The binding site on this actinomycete monooxygenase posed a mixed chemical problem. Small hydrophobic residues and a glycine-containing loop lay among charges of both signs, so an antibody Fv had to fit closely while accommodating acids and bases a short distance apart. All structures and effects reported here were unverified predictions from a structural model, not measurements.

Target sequence: MNAAESVGPVLHATPFARKVIAAIQDENEQVTVQDEGAYIRVLSPRICRLSRVGLEAATGVNVRFPGELEVVMSSFTGAMRLTEDDAIWQLAEDPW

Starting Fv: VH: QITLKESGPTLVKPTQTLTLTCTFSGFSSSSRRIAASWIRQPPGKALEWLASINWEDEKYYNPSLKSRLTVTKDTSKNQVVLTMTNMDPVDTATYYCARKLGNLLDYWGQGTLVTVSS VL: DIQMTQSPSSLSTSVGDRVTITCRASQDIERRLAWYQQKPGKAPKLLIYDAKVLQSGVASRFSGSGSGTDFTFTISSLQPEDVATYFCQQGYDDLLTFGQGTKLEIK

Modelled complex:
């Protein structure tokens, strides 16, 4: 899958962001993780899903969602929808 | 689909140590990270949480039973192990393991009845 | 410790009736409440989390509401297969606690 058809967040390289990545890898297939030093690019073909429950599984503690995600997310690829329970990135032409 | 199965003795004598193993199987293509809780239920009674172990090996115990409980895991074997010392007839219960998803228990094993008697 | 008090302890009603079970927490747990169904001889099954969110594959006749200390579980139209004991569980702290359970029977 080339980058033009992949979507997902770009995260500051923190310990919390690595938990976000683990949760995304658990909820999505064929996730590509590009570690660029200060930033980590996460790419999933066409759609990337992250649930608060999945992130809490990865951290092992409760998470203030989406606020704590937003603190570590510097940018993203695709269209993003955030609720208190989910973050979804997808291609702009795909239906919500 | 993730499935869990409890294994261990079904009969123990008072004062003995109970060791139960929870085996995870049916992982998807994603990471094989394991977090679990142990819960027991005496016949006809309520559920009582015993212990939890998180992805990063952080452990939590029921305060009233903490001195008797140890939970560990072996990720290479997909197993979580509960040890409970000094068993007594009042500890007779069905023991469940459940997958811990944050503080939710979304998949449960079938349970194993442990009877404590002479 | 966060104590969960569930009521009623048992309930007998008719197919098609609306069923309501309540759960009260000893402190504010926000919306960190789950509901489980345990059929006779079976392990519990997660039905509802975060007070009101249905787990995937759970029938729409089940619902939950509440936040803070007072929570309600509802079956809009009782079906025969709903005979079970229902438990609430708080997940606000890492020391999980369950309500005492509500045994639901059909007349």
């Amino acid at each position: 899958m080339n980058a033009a058809e992949s979507v997902g967040p770009v995260l500051h390289a923190t310990p919390f962001a690595r938990k976000v990545i683990a949760a995304i890898q658990d909820e999505n297939e064929q996730v590509t993780v590009q570690d660029e030093g200060a930033y980590i690019r996460v790419l999933s073909p066409r759609i990337c899903r992250l649930s608060r429950v999945g992130l809490e599984a990865a951290t092992g503690v409760n998470v203030r969602f989406p606020g704590e995600l937003e603190v570590v997310m510097s940018s993203f690829t695709g269209a993003m929808r955030l609720t208190e329970d989910d973050a979804i990135w997808q291609l702009a032409e795909d239906p919500w | 689909q993730i499935t869990l199965k409890e294994s261990g003795p079904t009969l123990v004598k008072p004062t003995q140590t109970l060791t139960l193993t929870c085996t995870f199987s049916g992982f998807s293509s994603s990471s094989r990270r394991i977090a679990a809780s142990w819960i027991r239920q005496p016949p006809g009674k309520a559920l009582e949480w015993l212990a939890s172990i998180n992805w990063e090996d952080e452990k939590y115990y029921n305060p009233s039973l903490k001195s008797r409980l140890t939970v560990t895991k072996d990720t290479s074997k997909n197993q979580v192990v509960l040890t409970m010392t000094n068993m007594d007839p009042v500890d007779t219960a069905t023991y469940y393991c459940a997958r811990k998803l944050g503080n939710l228990l979304d998949y449960w094993g079938q349970g194993t009845l442990v009877t404590v008697s002479s | 410790d966060i104590q969960m008090t569930q009521s009623p302890s048992s309930l007998s009603t008719s197919v098609g009736d609306r069923v309501t079970i309540t759960c009260r927490a000893s402190q504010d747990i926000e919306r960190r409440l789950a509901w489980y169904q345990q059929k006779p001889g079976k392990a519990p099954k997660l039905l509802i989390y975060d007070a009101k969110v249905l787990q995937s594959g759970v029938a729409s006749r089940f619902s939950g509401s509440g936040s803070g200390t007072d929570f309600t579980f509802t079956i809009s139209s009782l079906q025969p297969e709903d005979v079970a004991t229902y438990f609430c569980q708080q997940g606000y702290d890492d020391l999980l606690t369950f309500g005492q359970g509500t045994k639901l029977e059909i007349k």

Residues were numbered sequentially along each chain, not by an antibody scheme. Each mutant was compared with the working design, initially the starting Fv, and its mutations were carried forward only where stated.

## Mutant 1

Heavy-chain Gly102 and light-chain Arg31 were both mutated to Asp. The glycine had grazed target Val53, Glu56 and Ala57, and the arginine had sat near the like-charged target Arg52. Predicted binding deteriorated relative to the working design. No reliable pose emerged, although an acid beside target Glu56 may have been unfavorable.

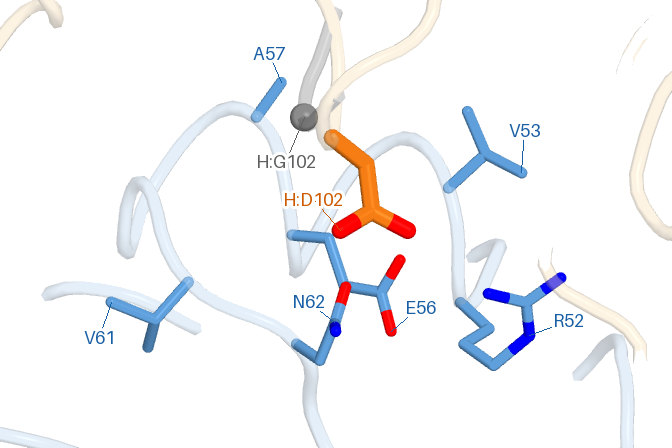
Heavy-chain Gly102 to Asp, overlaid on the earlier pose near target Val53, Glu56 and Ala57, with the old residue gray, the new one orange and the target blue. Dashes in these pictures mark polar contacts in a single prediction; only those that persist from model to model count as bonds in the text.

## Mutant 2

Light-chain Arg32 was mutated to Glu and Tyr92 to Arg. Arg32 had formed a salt bridge with target Glu56, near Arg52, and both residues had contacted target Asn62. The pair appeared to impair modelled binding. The Fv could not be placed with confidence, but the charge reversal probably turned attraction to Glu56 into repulsion.

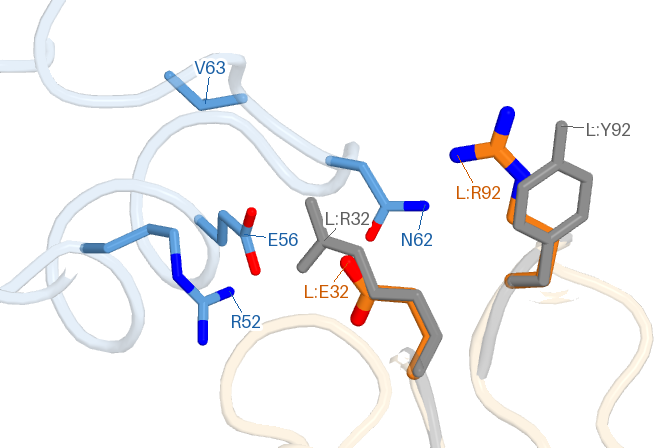
Light-chain Arg32 to Glu and Tyr92 to Arg, overlaid on the earlier pose near target Arg52, Glu56 and Asn62.

## Mutant 3

Heavy-chain Ser30 to Thr and Asn103 to Ser were combined with light-chain Asp50 to Asn and Gly91 to Tyr. Asp50 had formed a salt bridge with target Arg52, while Ser30 had brushed target Asp26 and the other two target Asn62. This mutant was predicted to bind less well than the working design. Its pose was uncertain, and neutralizing Asp50 was only one plausible cause.

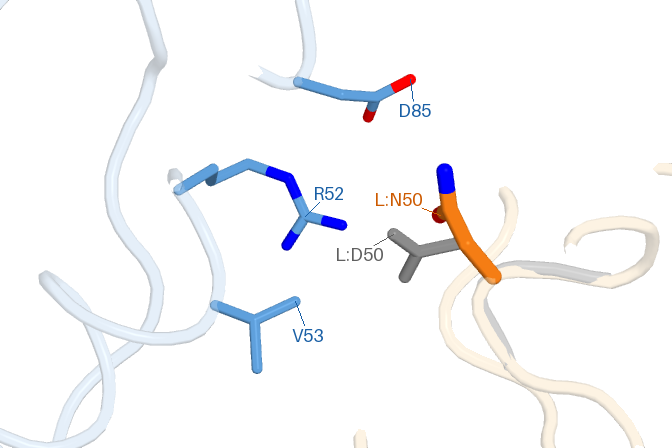
Light-chain Asp50 to Asn, overlaid on the earlier pose near target Arg52, Val53 and Asp85.

## Mutant 4

Heavy-chain Ala35 in CDR-H1 was mutated to Pro, and Leu101 in CDR-H3 to Ile. The alanine had made no stable contact, whereas the leucine had rested against target Val53 and Ala57. The mutant far outperformed the working design in predicted binding, and both mutations were kept.

The pose shifted, with Pro35 lying against target Thr59 and Gly60, and Ile101 against target Glu56 and Ala57. Heavy-chain Trp55 left target Ala57 and Ala58 for Arg18 and Lys19, and gained a backbone-to-backbone hydrogen bond with target Thr59. Proline and β-branched isoleucine both restrict the backbone and may have seated the loops better, though their contributions were not separated.

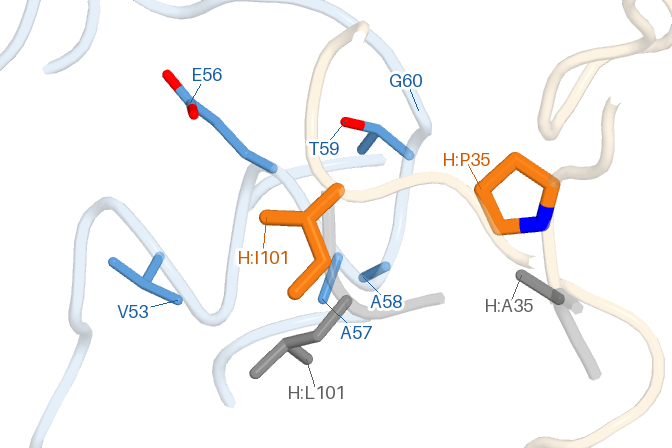
Heavy-chain Leu101 to Ile and Ala35 to Pro, with target Glu56, Ala57, Thr59 and Gly60.

## Mutant 5

Heavy-chain Lys100 was mutated to Leu and light-chain Asp50 to Lys. Lys100 had hydrogen-bonded to the backbone of target Gly60, and Asp50 had paired with target Arg52. Computed binding was much weaker than that of the working design, and no dependable pose was found. Leucine's side chain cannot donate that hydrogen bond, and the new lysine probably repelled Arg52.

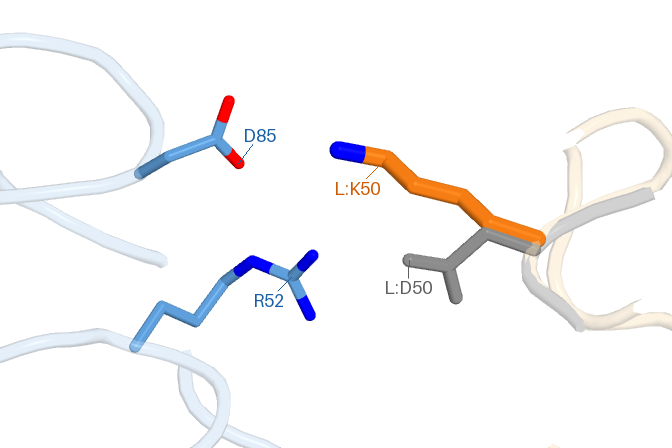
Light-chain Asp50 to Lys, overlaid on the earlier pose near target Arg52 and Asp85.

## Mutant 6

Heavy-chain Asn54 in CDR-H2, which had touched target Gly60, was mutated to Asp. Light-chain Gly91, whose backbone had hydrogen-bonded to target Asn62, became Ser. The combination was predicted to enhance affinity and became the working design.

Asp54 now lay against target Val61, and Ser91 preserved the backbone bond. Heavy-chain Trp55 exchanged target Arg18 and Ala22 for Pro15 and Phe16. Repacking around CDR-H2 may have helped, but neither mutation could be credited alone.

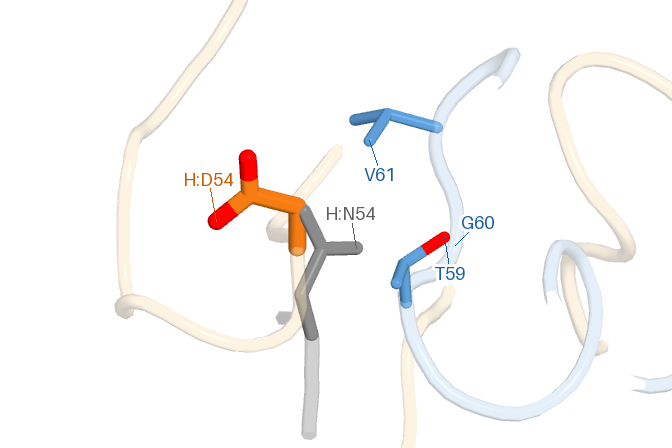
Heavy-chain Asn54 to Asp, with target Thr59, Gly60 and Val61.

## Mutant 7

Heavy-chain Glu56 was mutated to Asp and light-chain Leu95 to Pro. Neither had touched the target consistently. Predicted binding held about steady, and the working design was retained. The replacements also made no lasting contact, which probably explained the lack of effect.

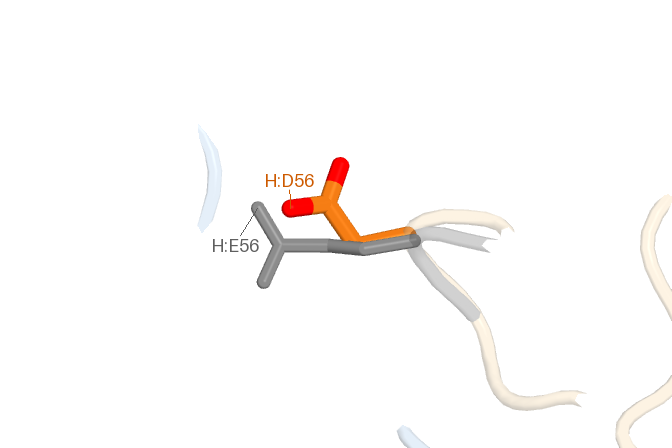
Heavy-chain Glu56 to Asp, with no target residue near enough to be drawn.

## Mutant 8

The heavy chain received Ser30 to Trp, Pro35 to Thr, Tyr60 to Arg and Ile101 to Asn. Pro35 had contacted target Thr59 and Gly60, and Ile101 target Glu56 and Ala57. Tyr60 had grazed target Val61, and Ser30 had lacked a steady partner. Together the mutations appeared to impair computed binding.

Trp30 brushed target Asp26, Thr35 kept only Gly60, Arg60 leaned on Val61, and Asn101 hydrogen-bonded to the Ala57 backbone. Heavy-chain Asp54 traded target Val61 for a salt bridge with Lys19, while Trp55 lost target Pro15 and Phe16. The added polar contacts apparently did not repay the lost nonpolar packing.

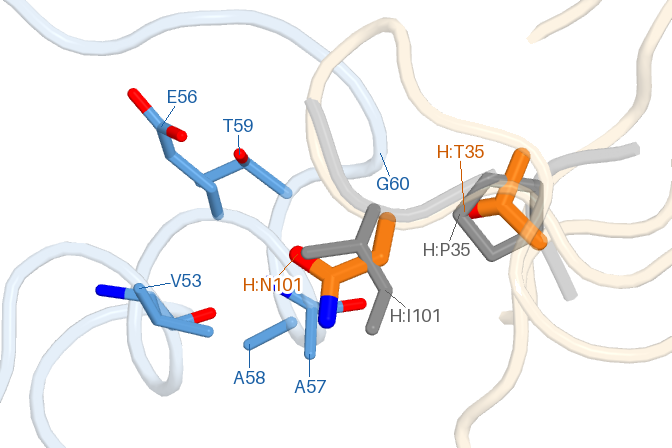
Heavy-chain Ile101 to Asn and Pro35 to Thr, with target Glu56, Ala57, Thr59 and Gly60.

## Mutant 9

Heavy-chain Gly102 was mutated to Leu and light-chain Ser91 to Gln. Their backbones had hydrogen-bonded to target Glu56 and Asn62, respectively. The resulting Fv was expected to bind far more poorly than the working design. Its placement was unresolved, but larger side chains may have blocked the close approach that backbone bonds require.

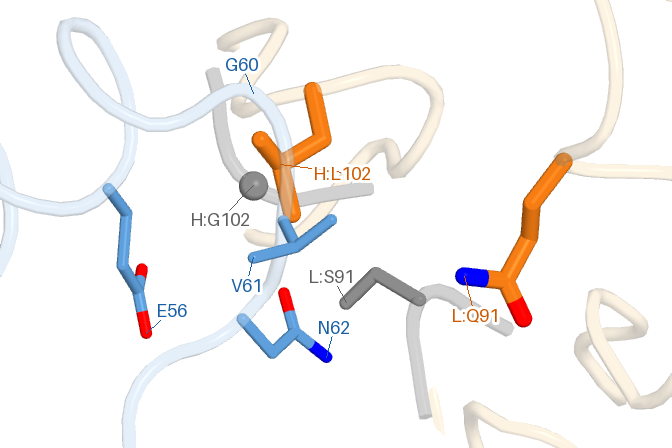
Heavy-chain Gly102 to Leu and light-chain Ser91 to Gln, with target Glu56 and Asn62.

## Mutant 10

Heavy-chain Glu56 and Glu58 were each mutated to Asp, alongside light-chain Ile29 to Leu and Glu30 to Gly. None had made a persistent target contact. This mutant surpassed the working design in predicted binding, and all four mutations were carried forward.

Of the new residues, only Asp56 engaged the target, through a salt bridge with Lys19. Heavy-chain Tyr60 settled against target Val61, Trp55 exchanged target Pro15 and Phe16 for Ala58, and Pro35 lost target Thr59. The salt bridge plausibly helped, but Asp56 had not formed it in mutant 7, so any benefit seemed to depend on the accompanying mutations.

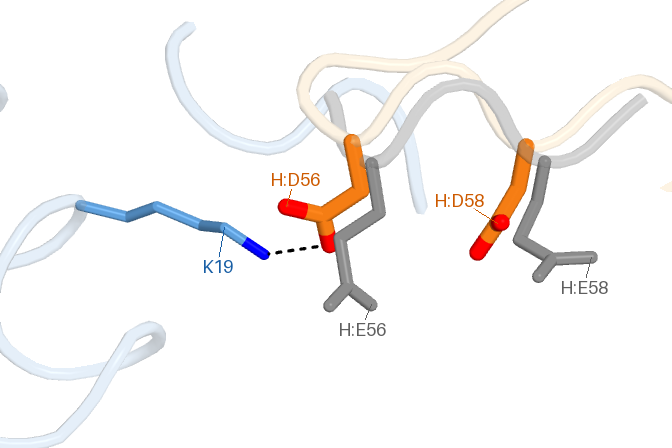
Heavy-chain Glu56 to Asp and Glu58 to Asp, with target Lys19.

## Mutant 11

Heavy-chain Ile101 was mutated to Tyr and Gly102 to His. Ile101 had covered target Val53, Glu56 and Ala57, and Gly102 had bonded to the backbone of that glutamate. Modelled binding was far weaker than that of the working design. No trustworthy pose remained, possibly because two aromatic rings could not fit where CDR-H3 met the target helix.

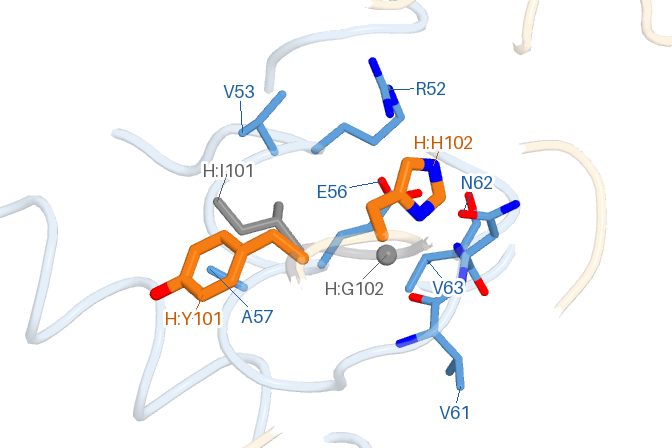
Heavy-chain Ile101 to Tyr and Gly102 to His, overlaid on the earlier pose near target Val53, Glu56 and Ala57.

## Mutant 12

Light-chain Arg31 was mutated to His and framework Tyr49 to Asp. Arg31, although near target Arg52, had formed a salt bridge with target Asp85, and Tyr49 had rested on target Val53. The pair was predicted to reduce affinity sharply. New contacts could not be assigned, but losing the salt bridge, the aromatic packing or both could have been responsible.

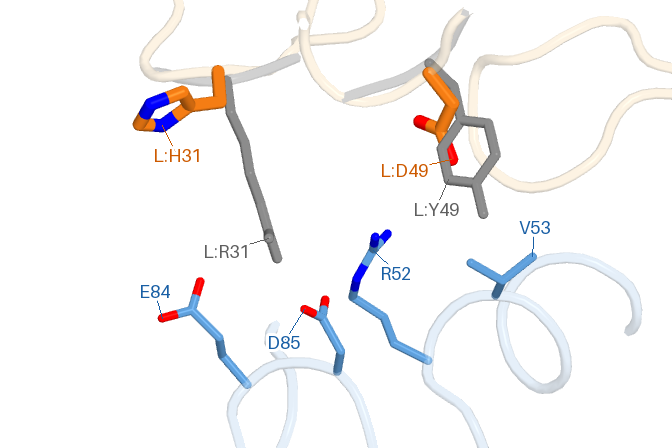
Light-chain Arg31 to His and Tyr49 to Asp, overlaid on the earlier pose near target Arg52, Val53 and Asp85.

## Mutant 13

Heavy-chain Lys100 was mutated to Val and light-chain Asp50 to Phe. Lys100 had bonded to the target Gly60 backbone, and Asp50 had paired with target Arg52 while lying near Asp85. Predicted binding deteriorated greatly against the working design, with no well-defined pose. As in mutant 5, removing two polar anchors together was the likely cause.

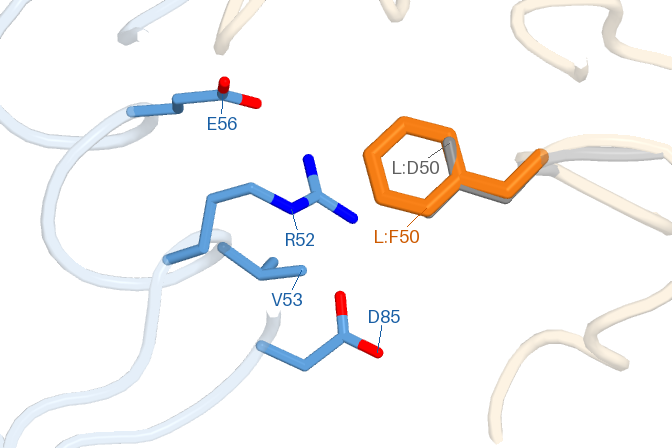
Light-chain Asp50 to Phe, overlaid on the earlier pose near target Arg52 and Asp85.

## Mutant 14

Light-chain Arg31 and Ser91 were both mutated to Asn. The arginine had paired with target Asp85, and the serine backbone had bonded to target Asn62. The mutations appeared to impair modelled binding severely. Asn91 kept the backbone bond, whereas Asn31 had no stable partner. The lost salt bridge may have outweighed any relief of repulsion from target Arg52, although extra bulk at position 91 could also have contributed.

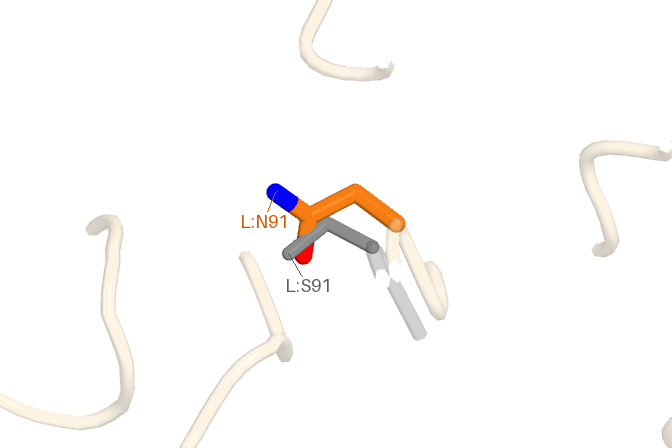
Light-chain Ser91 to Asn, with no target residue near enough to be drawn.

## Mutant 15

Heavy-chain Pro35 to Ala and Ile101 to Leu restored two starting residues. Pro35 had touched target Gly60, and Ile101 target Val53, Glu56 and Ala57. This Fv was predicted to bind less tightly than the working design. Ala35 only skimmed target Thr59 and Gly60, and Leu101 retained Val53 and Ala57 but lost Glu56. Looser packing was the likely reason, in agreement with mutant 4.

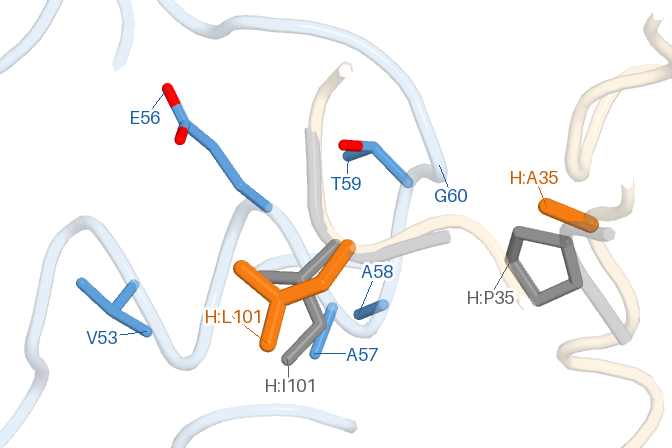
Heavy-chain Ile101 to Leu and Pro35 to Ala, with target Val53, Glu56, Ala57 and Gly60.

## The final design and the target's preferences

Mutant 10 was the best design overall, with far better predicted binding than the starting Fv. It carried heavy-chain Pro35, Asp54, Asp56, Asp58 and Ile101, and light-chain Leu29, Gly30 and Ser91.

Final Fv: VH: QITLKESGPTLVKPTQTLTLTCTFSGFSSSSRRIPASWIRQPPGKALEWLASIDWDDDKYYNPSLKSRLTVTKDTSKNQVVLTMTNMDPVDTATYYCARKIGNLLDYWGQGTLVTVSS VL: DIQMTQSPSSLSTSVGDRVTITCRASQDLGRRLAWYQQKPGKAPKLLIYDAKVLQSGVASRFSGSGSGTDFTFTISSLQPEDVATYFCQQSYDDLLTFGQGTKLEIK

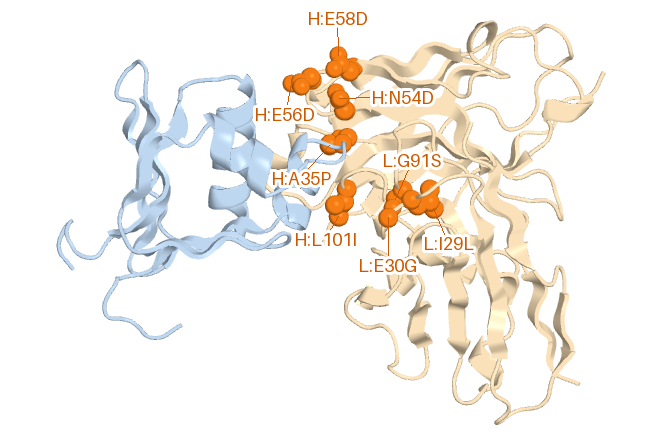
The final complex, with the target pale blue, the Fv pale orange and side chains that differ from the start as orange spheres.

The predictions favored a close fit to the target from Val53 to Asn62. On the heavy chain, this meant compact, nonpolar Pro35 and Ile101, glycine at 102 against the helix backbone, and Lys100 donating a hydrogen bond to target Gly60. Heavy-chain Trp55 supplied aromatic packing and a backbone bond to target Thr59, while Asp54 and Tyr60 met target Val61. Light-chain Tyr49 covered target Val53. Target Asn62 was held by the backbones of heavy-chain Asn103 and light-chain Ser91 and Tyr92.

Around this core, the predictions favored complementary charges: light-chain Arg31, Arg32 and Asp50 opposite target Asp85, Glu56 and Arg52, respectively, and heavy-chain Asp56 opposite target Lys19. They disfavored neutralizing or reversing those light-chain charges, replacing heavy-chain Lys100 with a hydrophobic residue, trading nonpolar packing for polar groups, and adding bulk at heavy-chain 101 and 102 or beyond serine at light-chain 91. Because every mutant combined mutations, these preferences for individual positions remained inferences.